# A nanobody on the helix-and-strand face of a DUF2513 protein

The surface covered by this nanobody lies where a helix meets neighbouring strands in a DUF2513 domain-containing protein from Bacillota. It mixes aromatic and aliphatic side chains with small polar and charged ones. Every structure and binding outcome described here is computed, not measured.

Target: MGQLHIKGRILQLINENKALWDYEVADKILVEYNLTSDYWKKTVRVTLTDLYSSGLIESLEEKLDDGKHFEQDKILFKFAMTGFGLSRMRDTALL

Starting nanobody: DVQLVESGGGVVQPGGSLRLSCVASGYTVSYLVMGWYRQAPGKEREKVAHIDINGITFYADSAKGRFTISRDESKNTVYLQMNSLRPEDTAAYYCRAIDLSEFLMYWGQGTLVTVSS

In silico complex, binder last:
């Protein structure tokens, strides 16, 4: 997996698992891309909000972080693909 | 910080309509994911609808076809138009805002809706 496809890989992970929490996506990406810094953890989190704002993924659940994932009392999102997002994945050969 | 003030609740007969308003201050509503939740006595709070920063709306099954969420950026206000009201719609209705840049969630204090014959 190259860095040029991290946004695409995020979409694949969500699709493959039906739904994932944002911290689960971050954990999988950091392991898969051999990344270790908080910079990349935050980068994945921001990328997810960009995908959400673009309508490619939707939030099924929200909860407050108890301090175990990103930061206490920040919102956590459980994401799933939208129909629009799946259509975009097909159009860009991510499926 | 974002502050949310709901209004428009009241008592209405079955089949009636109400429009709830949520006035936001401290941030522009078009940069927030705005939503309406409700909580009936003895039940868990549940999502009714939300509108994201792109204006894309989502509705719970119980609200589809009867309720419409909208926003008016000039008044920094989000609305929930509730039509064909039923007794089971009786609840406290809460406005919720999500600030995606700070990952913060804000709640209003709620407005009561009672649907009774």
């Amino acid at each position: 997996m190259g860095q040029l496809h991290i946004k695409g890989r995020i979409l694949q992970l969500i699709n493959e698992n039906k739904a994932l929490w944002d911290y689960e996506v971050a954990d999988k990406i950091l392991v898969e891309y051999n990344l270790t810094s908080d910079y990349w953890k935050k980068t994945v989190r921001v990328t997810l909000t960009d995908l959400y704002s673009s309508g490619l993924i939707e939030s099924l659940e929200e909860k407050l972080d108890d301090g175990k994932h990103f930061e206490q009392d920040k919102i956590l999102f459980k994401f799933a693909m939208t129909g629009f997002g799946l259509s975009r994945m097909r159009d860009t050969a991510l499926l | 910080d974002v502050q949310l003030v709901e209004s428009g609740g009241g008592v209405v007969q079955p089949g009636g309509s109400l429009r709830l308003s949520c006035v936001a201050s401290g941030y522009t509503v078009s940069y927030l994911v705005m939503g309406w939740y409700r909580q009936a006595p003895g039940k868990e709070r549940e999502k009714v609808a939300h509108i994201d920063i792109n204006g894309i709306t989502f509705y719970a099954d119980s609200a589809k076809g009867r309720f419409t969420i909208s926003r008016d950026e000039s008044k920094n206000t989000v609305y929930l138009q509730m039509n064909s009201l039923r007794p089971e719609d009786t609840a406290a209705y809460y406005c919720r805002a999500i600030d995606l840049s700070e990952f913060l969630m804000y709640w209003g204090q709620g407005t009561l809706v009672t649907v009774s014959s």

Numbering is sequential along each chain and follows no antibody scheme. At the start, the binder's CDR2 loop meets target Ser53 and Glu58. Its CDR3 spans Arg45, Thr49 and Tyr52 on the helix and Lys74, Ile75 and Phe77 on a strand, while binder Tyr37, Lys47 and Arg96 gather around target Glu62. Each round makes swaps in the working design, the best so far, and is judged against it.

## 1. Asn54Gln + Leu100Phe

Predicted affinity is much lower. Binder Asn54 had hydrogen-bonded to the backbone of target Ser53, and Leu100 had rested on target Tyr52 and Phe77. Both replacements are larger and may fit badly, but the variant cannot be placed reliably enough to tell.

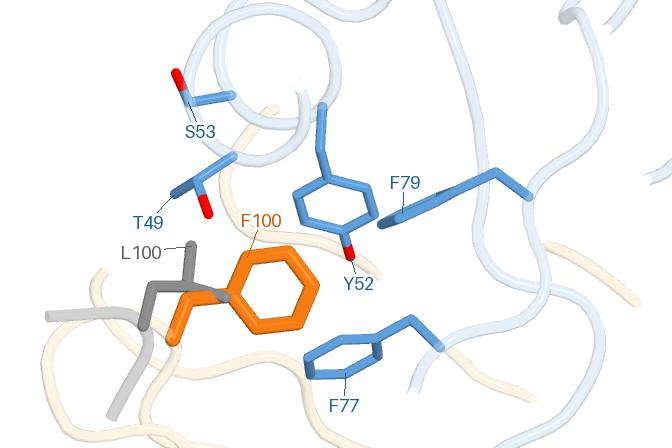
Leu100Phe near target Tyr52 and Phe77, with the old side chain gray, the new one orange and target residues blue. These views use one predicted model apiece and draw its polar contacts as dashes; a bond that most other predictions lack is treated as absent in the text.

## 2. Ile56Val + Phe103Tyr

This pair is predicted to improve binding and enters the working design. CDR2 position 56 makes no lasting contact before or after. In CDR3, Tyr103 lies against target Arg45, Thr49 and Lys74 and keeps the main-chain hydrogen bond to Ile75, just as phenylalanine did. A hydroxyl may suit these polar neighbours, but the contacts do not explain the gain.

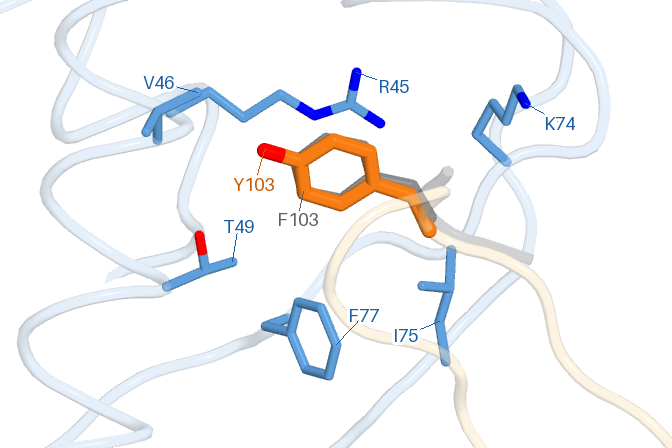
Phe103Tyr among target Arg45, Thr49, Lys74 and Ile75.

## 3. Ile53Tyr + Met105Phe

The calculation strongly disfavors these swaps and finds no dependable pose. Binder Ile53 had touched target Ser53, and Met105 in CDR3 had lain against target Leu64 and Ile75. Either rigid ring could be too bulky for its site.

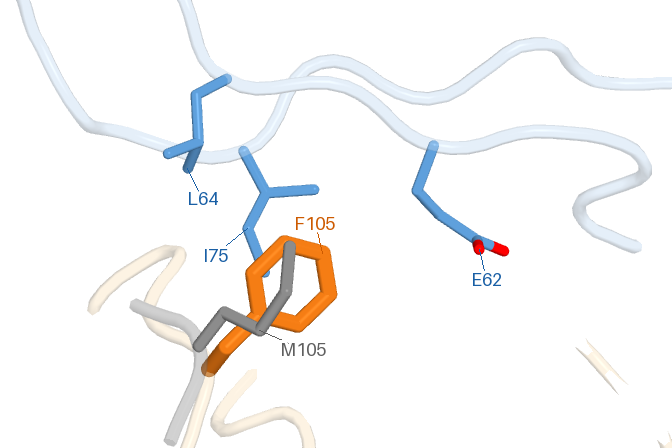
Met105Phe beside target Glu62, Leu64 and Ile75.

## 4. Tyr103Phe + Leu104Arg

The variant is a poorer predicted binder. Phe103 retains the ring's contacts, but Arg104 only grazes target Lys74 and Ile75, whereas leucine had packed against Lys74. A positive charge beside that lysine may be unwelcome, though the lost hydroxyl could also contribute.

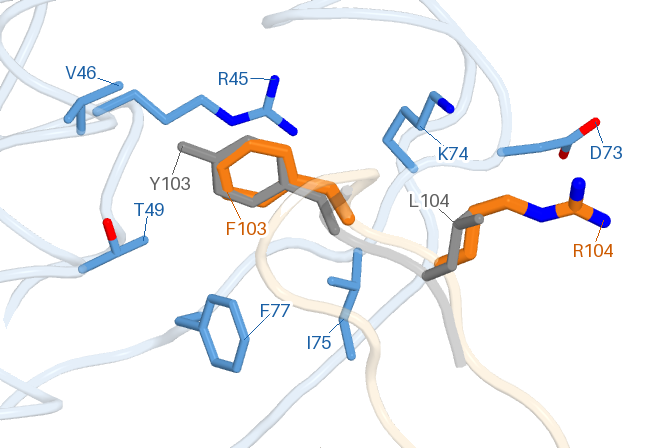
Tyr103Phe + Leu104Arg near target Arg45, Thr49, Lys74 and Ile75.

## 5. Arg96Glu

This single swap is predicted to be very harmful. Arg96, at the base of CDR3, had formed a salt bridge with target Glu62, and without it no credible complex emerges. Reversing the charge probably turns attraction into repulsion.

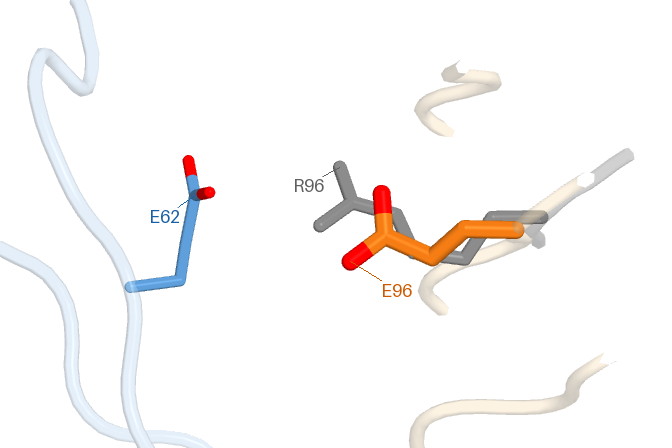
Arg96Glu opposite target Glu62.

## 6. Tyr31Ser + Val33Ile

These CDR1 swaps are predicted to be harmless but bring no gain, so they are not kept. Neither residue at position 31 holds a steady contact, and Ile33 leans on target Tyr52 as valine did.

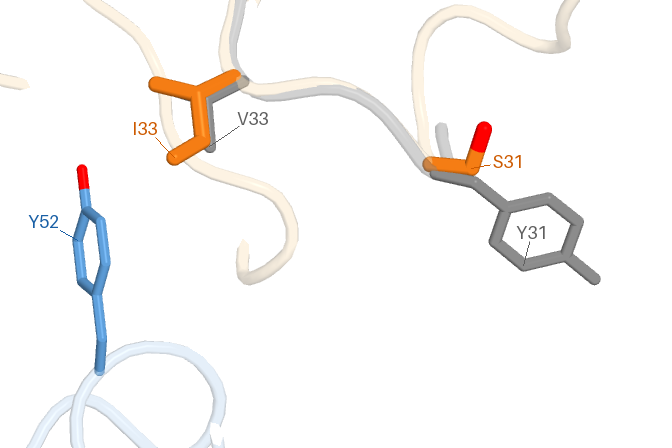
Tyr31Ser + Val33Ile, shown with target Tyr52.

## 7. Tyr103Phe + Met105Phe

Predicted binding is severely impaired, and the pose becomes uncertain. Phe103 was compatible with a defined complex at the start and in round 4, so suspicion falls on Met105Phe, shared with round 3. Flexible methionine may fit against target Leu64 and Ile75 where a ring cannot.

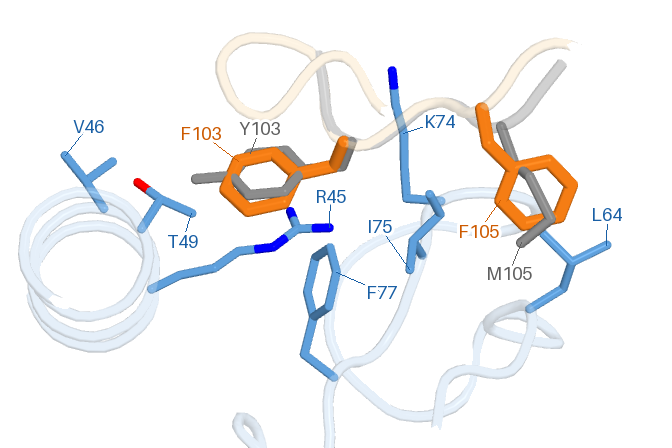
Tyr103Phe + Met105Phe near target Thr49, Leu64, Lys74 and Ile75.

## 8. Phe58Leu

Predicted affinity is much higher, and Leu58 joins the working design. Phe58 in CDR2 had by now no stable contact, whereas leucine meets target Leu60. Binder Asp52 also comes against target Tyr52, Asn54 bonds to that tyrosine's backbone, and Tyr103 gains a hydrogen bond to target Thr49. The smaller side chain seems to let both loops seat better.

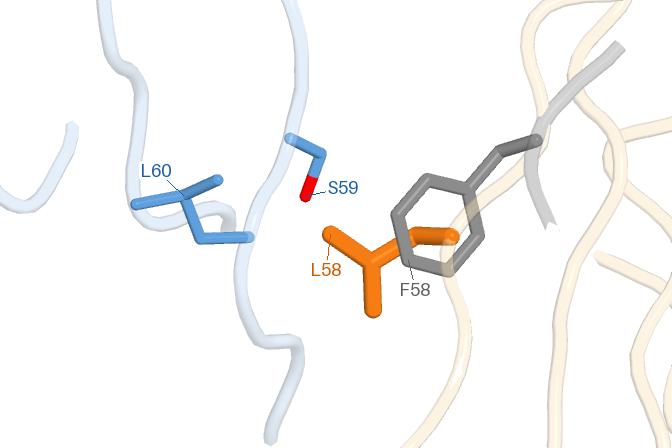
Phe58Leu beside target Ser59 and Leu60.

## 9. Val33Ile + Asp52Tyr

The combination is disfavored by the calculation. The new CDR2 tyrosine extends beyond target Tyr52 to Ser53, Ser54 and Gly55, Ile33 also reaches target Ser53, and the pose shifts. Binder Ile53 and Asn54 find new backbone hydrogen bonds, but Asn54 loses its earlier ones and Lys47 its salt bridge to target Glu62. Broader contact need not mean a better predicted fit.

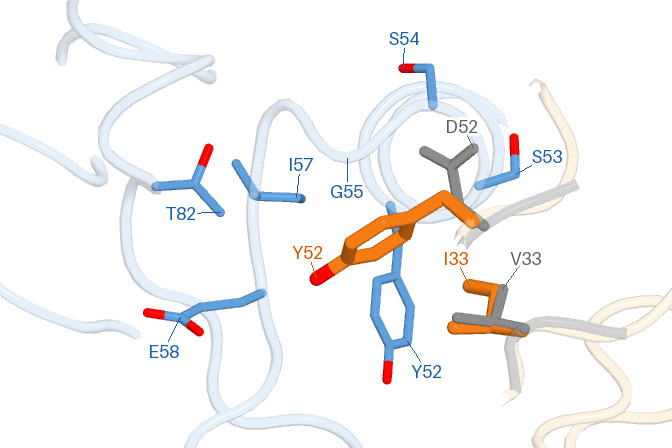
Val33Ile + Asp52Tyr near target Tyr52, Ser53, Ser54 and Gly55, with the old binder overlaid on the new pose.

## 10. Leu100His + Tyr103Lys

These swaps are predicted to impair binding greatly, leaving no trustworthy pose. Histidine brings polarity to leucine's site on target Tyr52 and Phe77. Lysine replaces a ring with a positive charge near target Arg45 and Lys74. Either could be responsible.

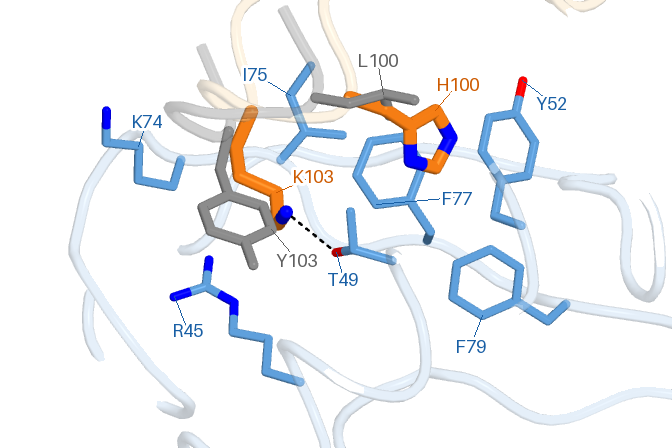
Leu100His + Tyr103Lys near target Arg45, Tyr52, Lys74 and Phe77.

## 11. Leu100Tyr + Tyr103Asn

The result is a far poorer predicted binder. Tyr100 adds contacts with target Thr49 and Phe79, but Asn103, although bonded to the Ile75 backbone, no longer reaches Arg45 or Thr49. Binder Glu102 and Leu104 let go of target Lys74, and Asp52 leaves target Tyr52. The ring at 103 may help anchor CDR3, or a ring at 100 may displace it.

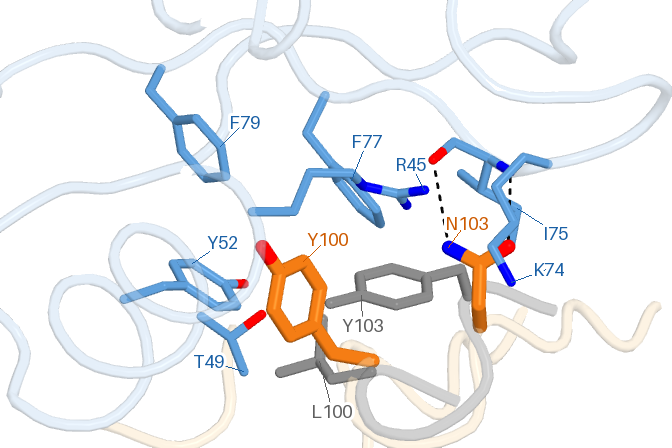
Leu100Tyr + Tyr103Asn near target Thr49, Tyr52, Ile75 and Phe79.

## 12. Leu100Lys + Tyr103Asn

Predicted affinity falls steeply, with no well-defined complex. Besides removing the ring at 103, this pair puts a charge where leucine met target Tyr52 and Phe77, which is probably costly to bury.

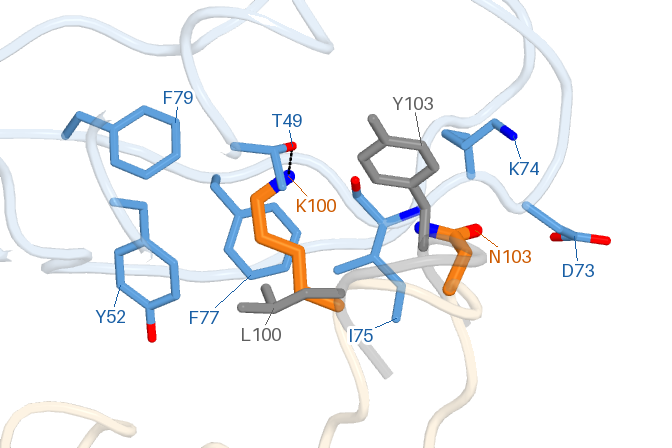
Leu100Lys + Tyr103Asn near target Tyr52, Lys74, Ile75 and Phe77.

## 13. Leu100Ile + Leu104Trp

The calculation disfavors this pair. Ile100 keeps target Tyr52 and Phe77 and adds Thr49, and Trp104 still lies on Lys74, but binder Tyr103 loses its packing against target Ile75. Shape appears to matter here even when hydrophobic character is preserved.

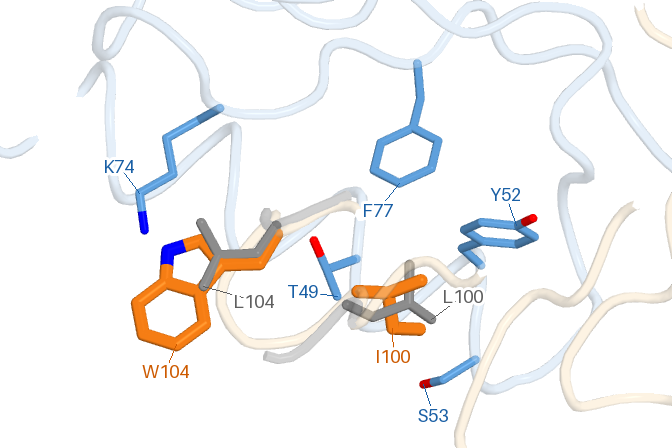
Leu100Ile + Leu104Trp near target Thr49, Tyr52, Lys74 and Phe77.

## 14. Val33Ile + Ile53Glu

Together these are predicted to be very harmful. Ile33 stays on target Tyr52, but Glu53 hardly reaches target Ser53, which isoleucine had covered. The CDR2 contacts gained in round 8 disappear. Since Val33Ile was tolerated in round 6, the glutamate is the likelier cause.

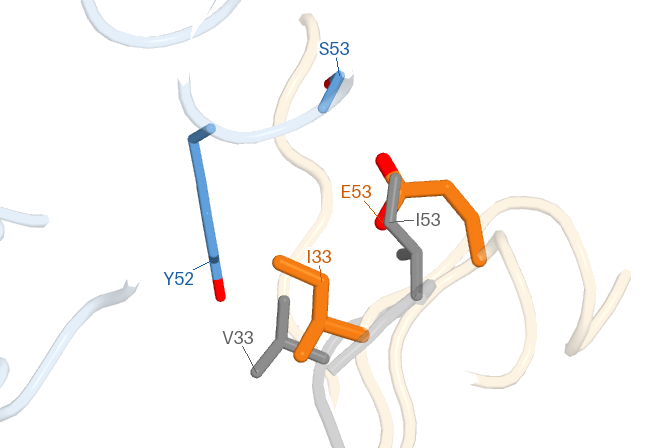
Val33Ile + Ile53Glu beside target Tyr52 and Ser53.

## 15. Asn54Gly + Leu58Ile

Predicted affinity is far lower. Gly54 gives up asparagine's hydrogen bonds to the backbone of target Tyr52 and Ser53, and Ile58 leaves target Leu60, merely brushing Glu58. Binder Ile53 loses its packing, and Tyr103 its hold on target Thr49 and packing with Ile75. Loosening CDR2 seems to unsettle CDR3 too.

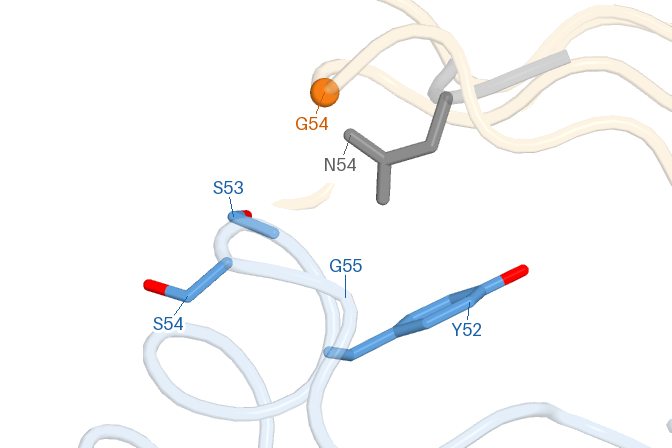
Asn54Gly beside target Tyr52, Ser53, Ser54 and Gly55.

## 16. Ile98Lys

This lone swap is strongly disfavored by the calculation, and no convincing pose remains. Ile98 in CDR3 had nestled against target Glu62, Ile75 and Phe77. Despite the nearby glutamate, the site appears too hydrophobic for lysine.

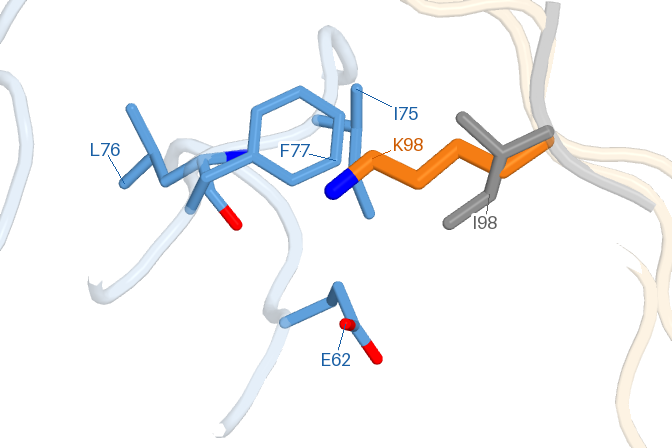
Ile98Lys near target Glu62, Ile75 and Phe77, with the variant overlaid on the earlier design's pose.

## 17. Asp52Phe + Asn54Ser

The pair is predicted to be helpful and is adopted. Phe52 spreads from target Tyr52 to Gly55 and Glu58 as the pose shifts. Binder Ile53 and Ser54 make main-chain hydrogen bonds with target Ser53, and the new serine also bonds to the backbone of target Ser54. Binder Lys47 trades target Glu62 for Glu58 and the Ser59 backbone, while Leu58 leaves target Leu60 and Ile98 leaves Ile75. A small residue at 54 may accommodate the ring better than asparagine did in round 9, though the rings differ and neither swap is isolated.

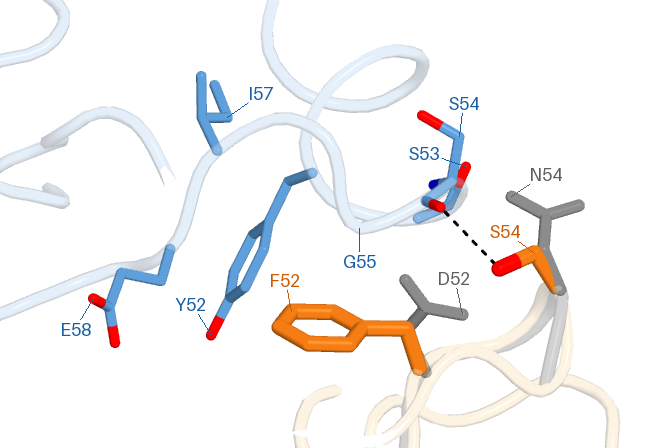
Asp52Phe + Asn54Ser near target Tyr52, Ser53, Ser54, Gly55 and Glu58, with the old binder overlaid on the new pose.

## The resulting design

The best design overall carries Asp52Phe + Asn54Ser + Ile56Val + Phe58Leu + Phe103Tyr. It is a far better predicted binder than the start, with a confidently modelled interface.

Final nanobody: DVQLVESGGGVVQPGGSLRLSCVASGYTVSYLVMGWYRQAPGKEREKVAHIFISGVTLYADSAKGRFTISRDESKNTVYLQMNSLRPEDTAAYYCRAIDLSEYLMYWGQGTLVTVSS

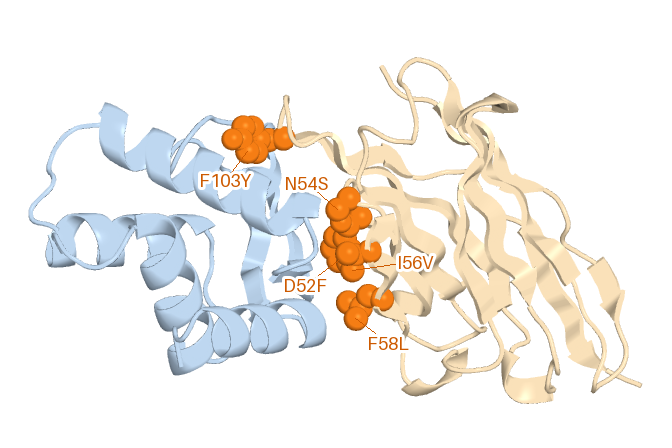
The final complex, with the target pale blue, the binder pale orange and side chains that differ from the start as orange spheres.

## What this target wants

In CDR3, the predictions favor keeping Arg96 opposite target Glu62, Ile98 on Phe77, Leu100 against Tyr52 and Phe77, and Met105 beside Ile75. Position 103 appears to suit an aromatic ring, tyrosine in the best design, lying on target Arg45, Thr49 and Lys74 while its backbone bonds to Ile75.

In CDR2, they favor leucine over phenylalanine at 58, isoleucine at 53, and a compact hydrogen-bonding residue at 54 facing the target backbone at the helix end. Phenylalanine at 52 is favored together with Ser54.

The clearest things to avoid are an acid at binder position 96 and lysine at 98. Paired swaps also argue, less directly, against a ring at 105, glutamate at 53, glycine at 54, polar or bulkier residues at 100, arginine or tryptophan at 104, and loss of the ring at 103.